# Shaping a Minibinder for the Putative Monooxygenase YcnE

The target was YcnE, a putative bacterial monooxygenase. Its binding site combined a helical surface, bearing several leucines and some charged residues, with an extended stretch of chain whose backbone was available for hydrogen bonding.

Target sequence: MLMLMGYIHIDPPDIDAFVRDVQAISLSTKAEEGCLFYGITLDDRPTGRFLVAERWRDEAALTAHLARAETLAFLKTWGDRMKGDLQTYAVMEERPGFD

Starting minibinder, 94 residues: MSIDTAEITATVSPDRKTVTFESPLFGFARGIIDEDLAYVSALSPDGRLLLVKFDASEDPDEAITEKSVGIWGDQAEAIRLARRIARAVKEALR

Co-folded model of the target and the binder:
């Protein structure tokens, strides 16, 4: 399992347009085979900071997502306007929450 | 592998609308080309994501600025890597 997470920043005037486009891509992304969790959510409006958290079944699922036409169209609009740092982690062990 | 020295080879589709890459720097890299504008997503083997937008008709050193790159945490490194990507795309478009 892979986990992708971090923060991105959007220029504050663009936040509402970004949220609308994120809502659209999130609906189709959550329906993708191998998408286990997908969230891009406004964390701090004055700075335009968004929290990004995603879980993918494997690397093949993530790379298929990055190659999908809807993803490429989203990145065409927003790719150079998202400033931040996202890291993918290979998850070696998963445990139940509080038990 | 150094982002300054590793080989990057780009292959542009026959219709000149998509580009794929071969490099030890990427576990995955792919882009689209709309007229002269290129949009590239690159995922390194250690999981770092780079997003690049540039005019593929321009000299890579002119086309790539801080406004051309996204997501990659180190901006200076992102610009250097993006210029190499742009150079590979421009070579493949010739």
């Amino acid at each position: 399992m892979l986990m992708l997470m971090g923060y991105i920043h959007i220029d504050p005037p663009d936040i509402d347009a970004f949220v609308r486009d994120v809502q659209a891509i999130s609906l189709s992304t959550k329906a993708e085979e191998g998408c286990l969790f997908y969230g891009i959510t406004l964390d701090d409006r004055p700075t335009g900071r968004f929290l990004v958290a995603e879980r993918w079944r494997d690397e093949a699922a993530l790379t298929a997502h990055l190659a999908r036409a809807e993803t490429l169209a989203f990145l065409k609009t927003w790719g150079d306007r998202m400033k931040g740092d996202l890291q993918t982690y290979a998850v070696m062990e998963e445990r139940p929450g509080f038990d | 592998m150094s982002i300054d020295t590793a080989e990057i080879t780009a292959t542009v589709s026959p219709d000149r609308k998509t580009v794929t890459f071969e490099s030890p720097l990427f576990g995955f890299a792919r882009g689209i080309i709309d007229e002269d504008l290129a949009y590239v997503s690159a995922l390194s083997p250690d999981g770092r994501l780079l997003l690049v937008k540039f005019d593929a008709s321009e000299d890579p050193d002119e086309a790539i600025t801080e406004k051309s790159v996204g997501i990659w945490g180190d901006q200076a490194e992102a610009i250097r890597l993006a210029r190499r990507i742009a150079r590979a795309v421009k070579e493949a478009l010739r």

All structures and effects on binding described here were computed, not measured.

In the starting complex, the binder's strands faced the helical surface. On strand 3, Phe28 rested against target Thr63 and Leu66, Arg30 met target Ala67, Ile32 touched target Leu72, and Asp34 paired with target Lys76. Tyr39, on strand 4, lay against the same lysine, while Leu51 and Lys53, on strand 5, covered target Leu75, Gly79 and Asp80. Binder Asp46, Gly47, Glu66, Val69 and Ile71 made hydrogen bonds along the target's extended stretch, from Met82 to Thr88.

Each trial made one substitution in the running best binder, initially the starting design, and was compared with it.

## Trial 1: Glu35Asp

Glu35Asp was predicted to have no appreciable effect on binding. The substitution shortened an acidic loop side chain while keeping its charge, and neither version made lasting contact with the target.

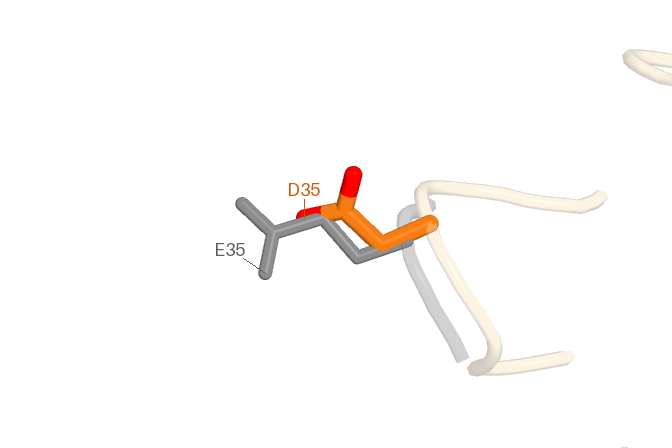
Glu35Asp, with the old side chain in gray and the new in orange; target residues, blue in the close-ups, are too distant to appear here. These views use one predicted model apiece and draw its polar contacts as dashes; only those that persist from model to model count as bonds in the text.

## Trial 2: Phe28Met

The binder with Phe28Met was computed to be comparable to the running best. The ring had rested on target Thr63 and Leu66, whereas methionine only brushed these and target Glu59. A flexible, nonpolar side chain was apparently an adequate replacement.

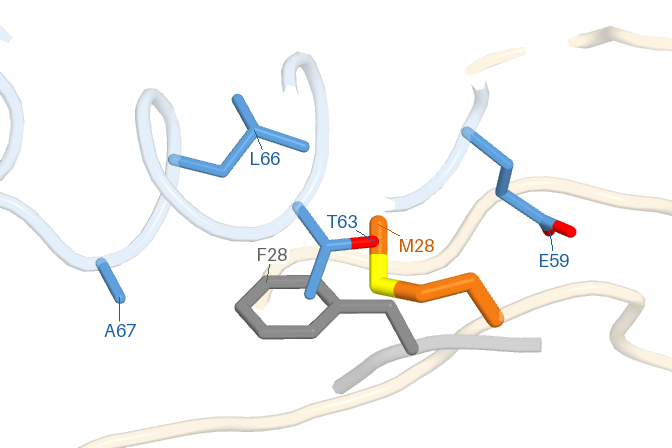
Phe28Met beside target Glu59, Thr63, Leu66 and Ala67.

## Trial 3: Asp34Tyr

The predicted consequence of Asp34Tyr was a loss in binding. Aspartate had formed a salt bridge with target Lys76, and the tyrosine variant could not be placed reliably on the target. Losing the charge pair was a plausible cause, although the added bulk may also have mattered.

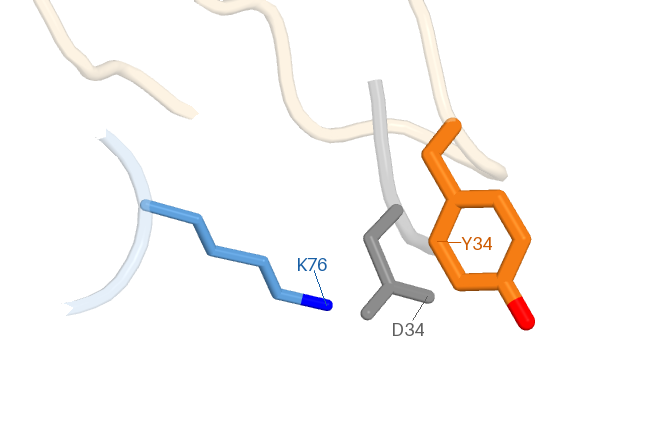
Asp34Tyr beside target Lys76.

## Trial 4: Ile32Leu

With Ile32Leu, the complex was expected to be about as stable as before. Both isomers lay against target Leu72, suggesting that this hydrophobic contact tolerated a change in branching.

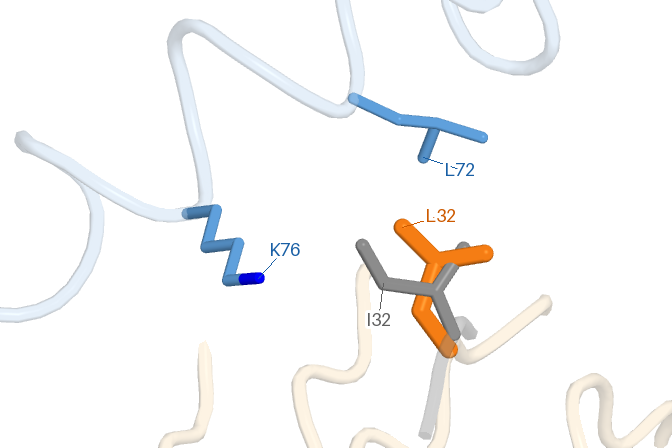
Ile32Leu with target Leu72 and Lys76.

## Trial 5: Ile71Arg

Ile71Arg was a large predicted impairment. The loop isoleucine had nestled against target Met82 and Leu86 while its backbone hydrogen-bonded to those of target Met82 and Asp85. With arginine, no dependable binding arrangement emerged. A long, charged side chain probably suited this nonpolar patch poorly and may have unsettled the backbone pairing too.

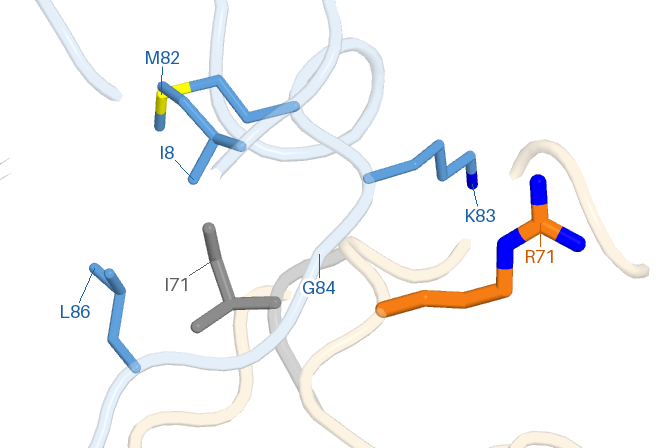
Ile71Arg, overlaid on the earlier design's pose, with target Ile8, Met82, Lys83, Gly84 and Leu86.

## Trial 6: Phe28Val

Carrying Phe28Val, the modelled complex appeared as stable as the running best. Valine kept the contact with target Thr63 but not that with target Leu66. Like methionine, it suggested that this position did not require an aromatic ring.

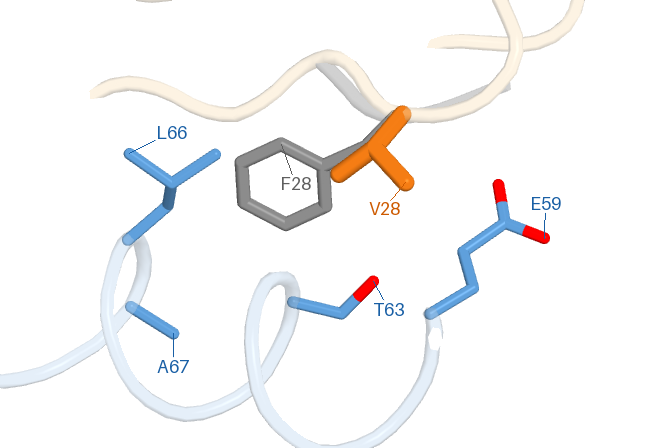
Phe28Val with target Glu59, Thr63, Leu66 and Ala67.

## Trial 7: Leu51Pro

Leu51Pro was predicted to impair binding. Leucine had reached from strand 5 to target Leu75 and Gly79, whereas the variant's placement was uncertain. Proline has less reach and lacks the backbone NH used in strand pairing, so it may have compromised both the contact and the sheet beneath it.

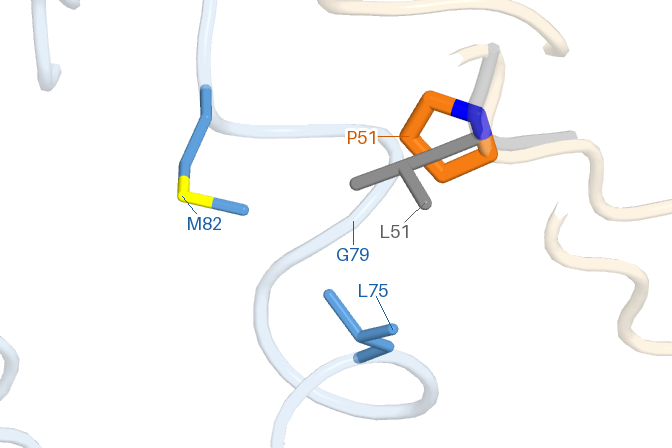
Leu51Pro near target Leu75, Gly79 and Met82.

## Trial 8: Lys67Arg

The binder with Lys67Arg roughly matched the running best in predicted binding. The loop lysine had grazed target Asp80 and Lys83, and arginine grazed only the aspartate. The positive charge was retained, with no firm contact in either case.

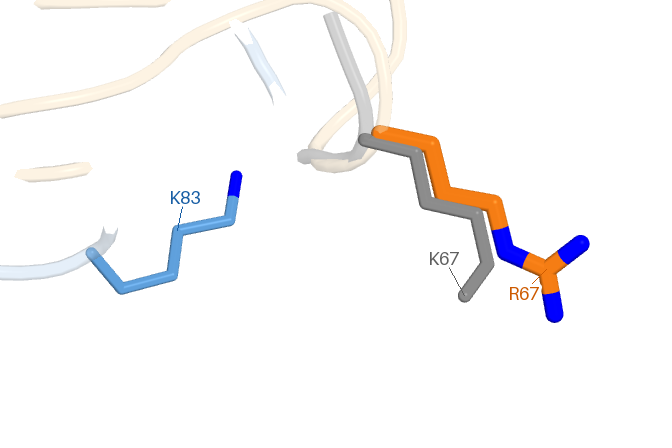
Lys67Arg near target Lys83.

## Trial 9: Arg30Asn

Arg30Asn made little computed difference to complex formation. Arginine had leaned on target Ala67 and hydrogen-bonded to its backbone, while the shorter asparagine merely skimmed target Leu66, Ala67 and Leu72. That hydrogen bond seemingly contributed little, as can happen where water competes for the same groups.

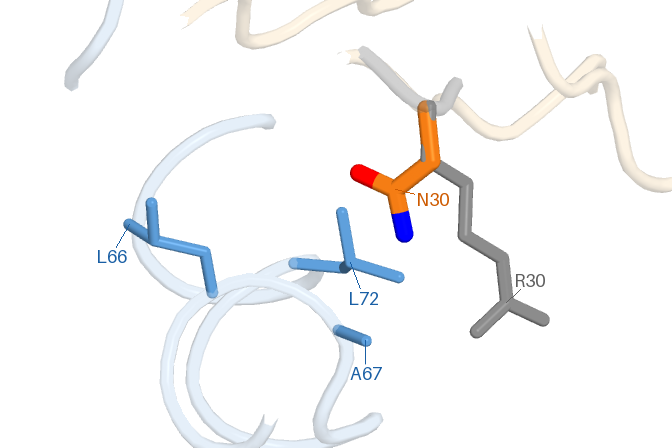
Arg30Asn with target Leu66, Ala67 and Leu72.

## Trial 10: Leu51Phe

Once the binder acquired Leu51Phe, the complex was expected to be more stable. Phenylalanine preserved leucine's contacts with target Leu75 and Gly79 and also reached target Met82. A glycine leaves a shallow hollow on a helix, and the broad ring plausibly filled this one more completely. This variant became the running best.

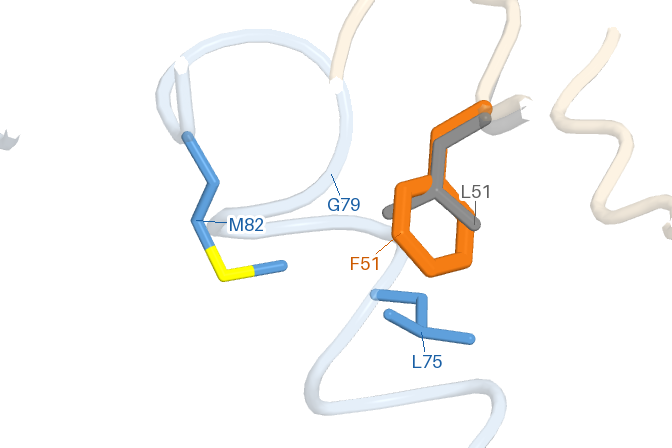
Leu51Phe near target Leu75, Gly79 and Met82.

## Trial 11: Phe51Met

Phe51Met was a predicted impairment. Methionine still touched target Leu75 and Gly79 but not target Met82, while elsewhere binder Arg30 gained contact with target Ala67. A slender, flexible chain probably covered the patch less well than the ring, and Phe51 stayed.

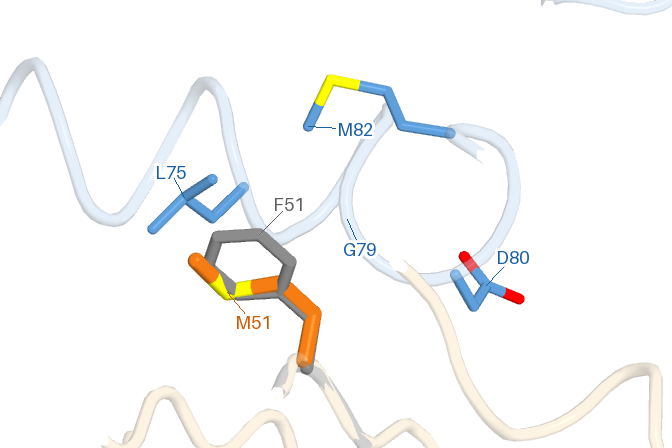
Phe51Met with target Leu75, Gly79, Asp80 and Met82.

## Trial 12: Arg16Gly

With Arg16Gly, the modelled complex appeared about as stable as the running best. This loop position had no persistent contact with the target before or after, which likely explained why removing an entire charged side chain mattered so little.

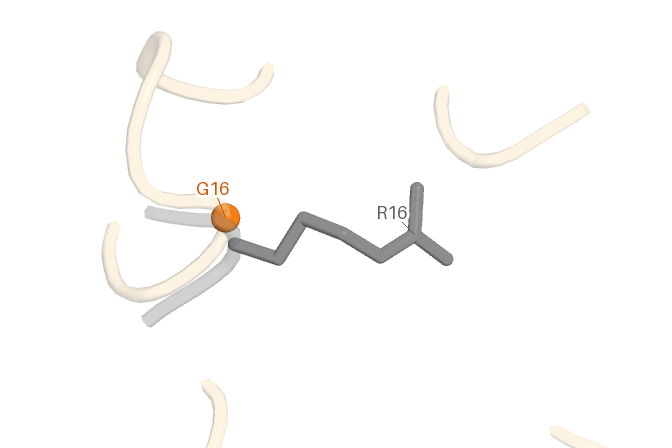
Arg16Gly, with no target residue near enough to be shown.

## Trial 13: Tyr39Asp

Tyr39Asp was predicted to weaken binding. Both residues lay against target Lys76, and binder Lys53 gained a hydrogen bond to that residue's backbone, so the contacts alone did not explain the loss. Possibly the ring covered the lysine's aliphatic stem better, or a second negative charge near binder Asp34 was unfavorable.

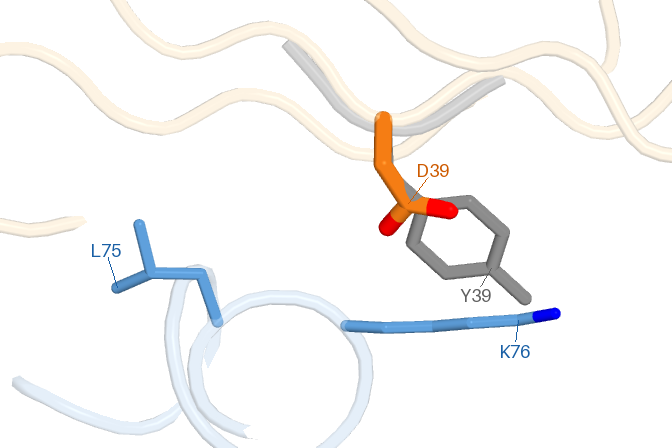
Tyr39Asp beside target Leu75 and Lys76.

## Trial 14: Phe51Ile

The binder with Phe51Ile was computed to be far weaker than the running best. Phenylalanine had spanned target Leu75, Gly79 and Met82, but the isoleucine variant had no trustworthy placement. Since leucine and methionine also fell short of phenylalanine, shape seemed to matter beyond hydrophobicity, and branching next to the backbone may have fitted especially badly.

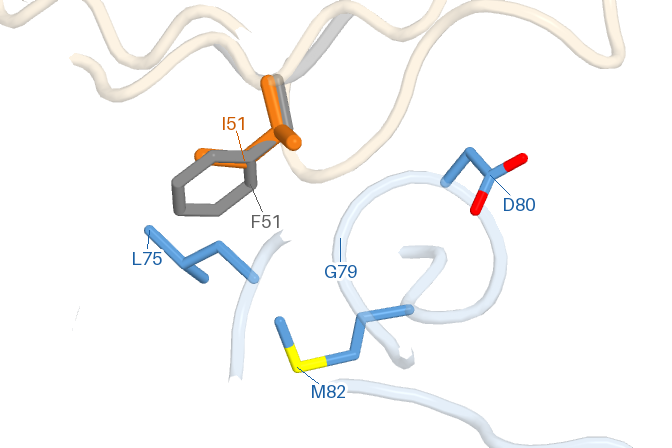
Phe51Ile with target Leu75, Gly79, Asp80 and Met82.

## Trial 15: Gly27Ala

The predicted consequence of Gly27Ala was a gain in binding. The strand 3 glycine had made no sustained contact, and alanine only brushed target Glu59, which hardly explained the gain. Alanine restricts the backbone more than glycine does and may have steadied the strand. It was carried forward alongside Phe51.

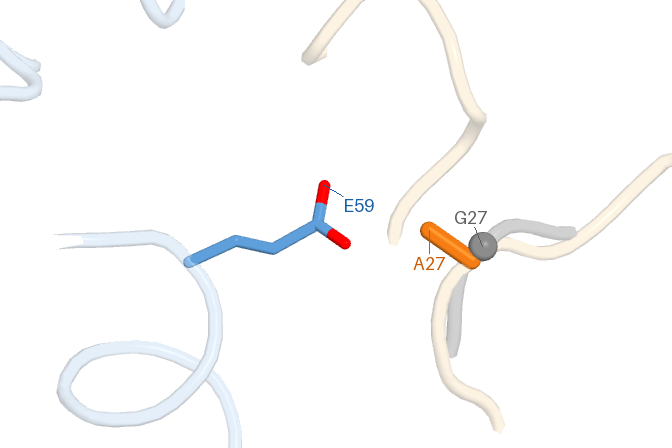
Gly27Ala near target Glu59.

## Trial 16: Ser41Thr

With Ser41Thr, the complex was expected to be far more stable. Serine, on strand 4, had made only glancing contact with target Leu72 and Leu75. Threonine settled against the latter, and binder Phe51 gained contact with target Lys76. The added methyl group probably filled a gap beside the leucine, and threonine's preference for strands may have helped. Thr41 joined Ala27 and Phe51 in the running best.

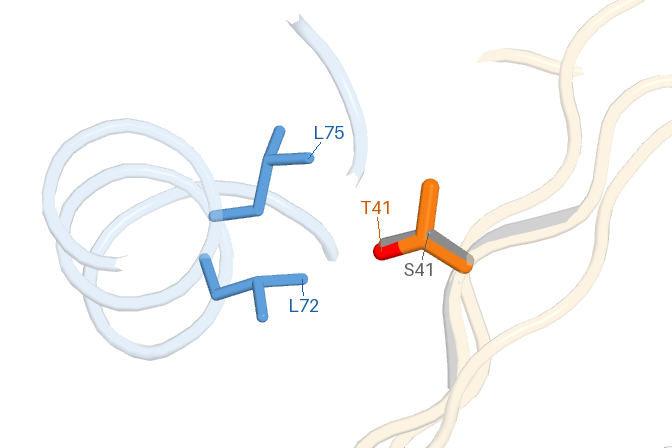
Ser41Thr beside target Leu72 and Leu75.

## Trial 17: Gly73Arg

Gly73Arg was a predicted setback. Arginine retained the loop glycine's backbone hydrogen bond with target Gly84, and it also lay against target Asp85 and formed a salt bridge with it. However, binder Ile71 lost the backbone hydrogen bond that it had by then formed with target Leu86. The new charge pair apparently did not repay the disturbance to a loop that may have relied on glycine's flexibility.

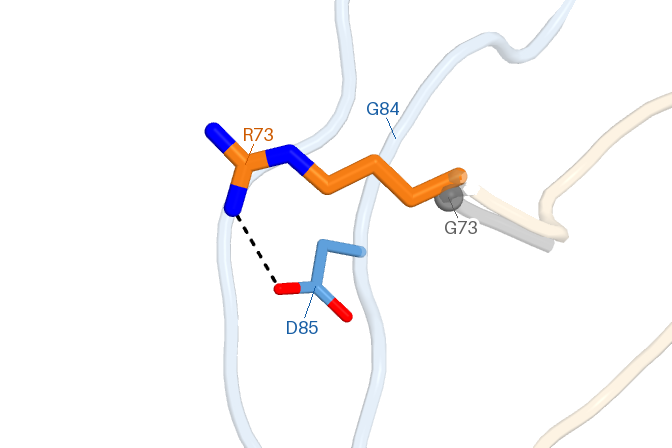
Gly73Arg beside target Gly84 and Asp85.

## Trial 18: Leu43Asn

Carrying Leu43Asn, the modelled complex appeared far less stable than the running best. The strand 4 leucine had pressed against target Leu62 and Leu66, whereas asparagine scarcely reached the former. Binder Ile32, Leu49 and Phe51 also lost contact with target Leu72, Leu66 and Lys76, respectively. A polar amide among leucines probably loosened the whole face, outweighing a new salt bridge between binder Lys53 and target Asp80.

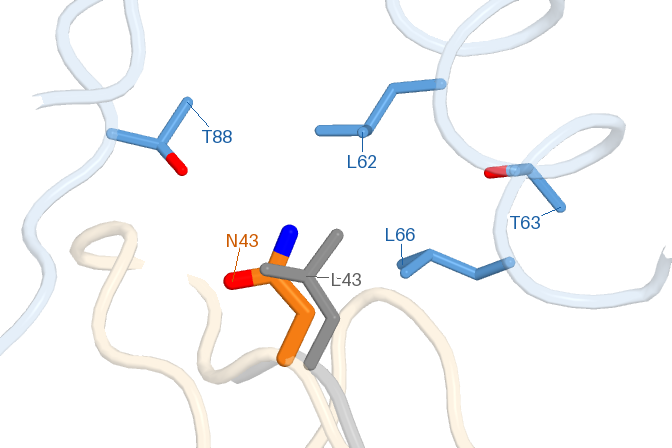
Leu43Asn with target Leu62, Thr63, Leu66 and Thr88.

## Trial 19: Phe28Asn

Phe28Asn was predicted to impair binding severely. In the running best, the ring covered target Thr63, Leu66 and Ala67; asparagine only grazed the threonine. Binder Leu43 and Leu49 parted from target Leu66, and binder Ile32 from target Leu72. New contacts from binder Arg30, Leu49 and Trp72 to target Ala67, Leu86 and Gly84, respectively, did not compensate. Because methionine and valine had been tolerated, albeit in the starting design, polarity was a likelier cause than smaller size.

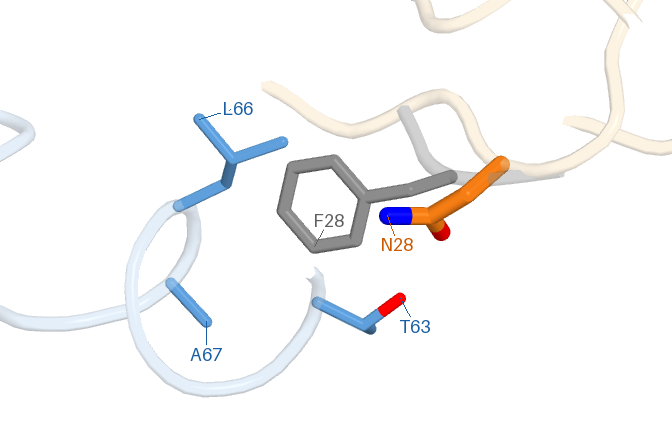
Phe28Asn with target Thr63, Leu66 and Ala67.

## The final design

The overall best design came from trial 16 and carried Gly27Ala, Ser41Thr and Leu51Phe. It was predicted to bind far better than the starting design, and its interface was modelled with confidence.

Final sequence: MSIDTAEITATVSPDRKTVTFESPLFAFARGIIDEDLAYVTALSPDGRLLFVKFDASEDPDEAITEKSVGIWGDQAEAIRLARRIARAVKEALR

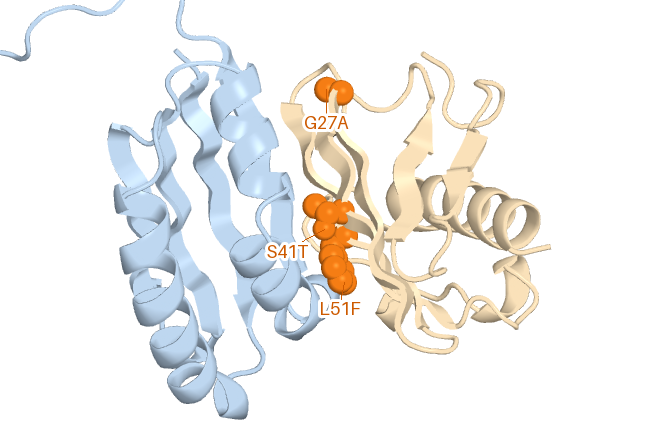
The final complex, with the target in pale blue, the binder in pale orange and the side chains that differ from the start as orange spheres.

## What YcnE wants from a binder

The predictions favored a closely fitted, largely nonpolar sheet against target Leu62, Leu66, Leu72 and Leu75. On the binder, this meant phenylalanine at position 51, which finally covered target Leu75, Lys76, Gly79 and Asp80, together with threonine at 41 and leucine at 43. Binder position 28 accepted phenylalanine, methionine or valine, and position 32 isoleucine or leucine. At the margins, alanine was preferred to glycine at binder position 27, and binder Asp34 and Tyr39 were best left beside target Lys76.

Along the target's extended stretch, the predictions favored preserving backbone pairing through binder Gly47, Ile71 and Gly73, with a hydrophobic side chain at 71 against target Met82 and Leu86.

The binder changes to avoid, by these predictions, were asparagine at 28 or 43, arginine at 71 or 73, tyrosine at 34, aspartate at 39, and proline or an aliphatic replacement for the ring at 51. New salt bridges did not rescue designs that gave up nonpolar packing or backbone hydrogen bonding.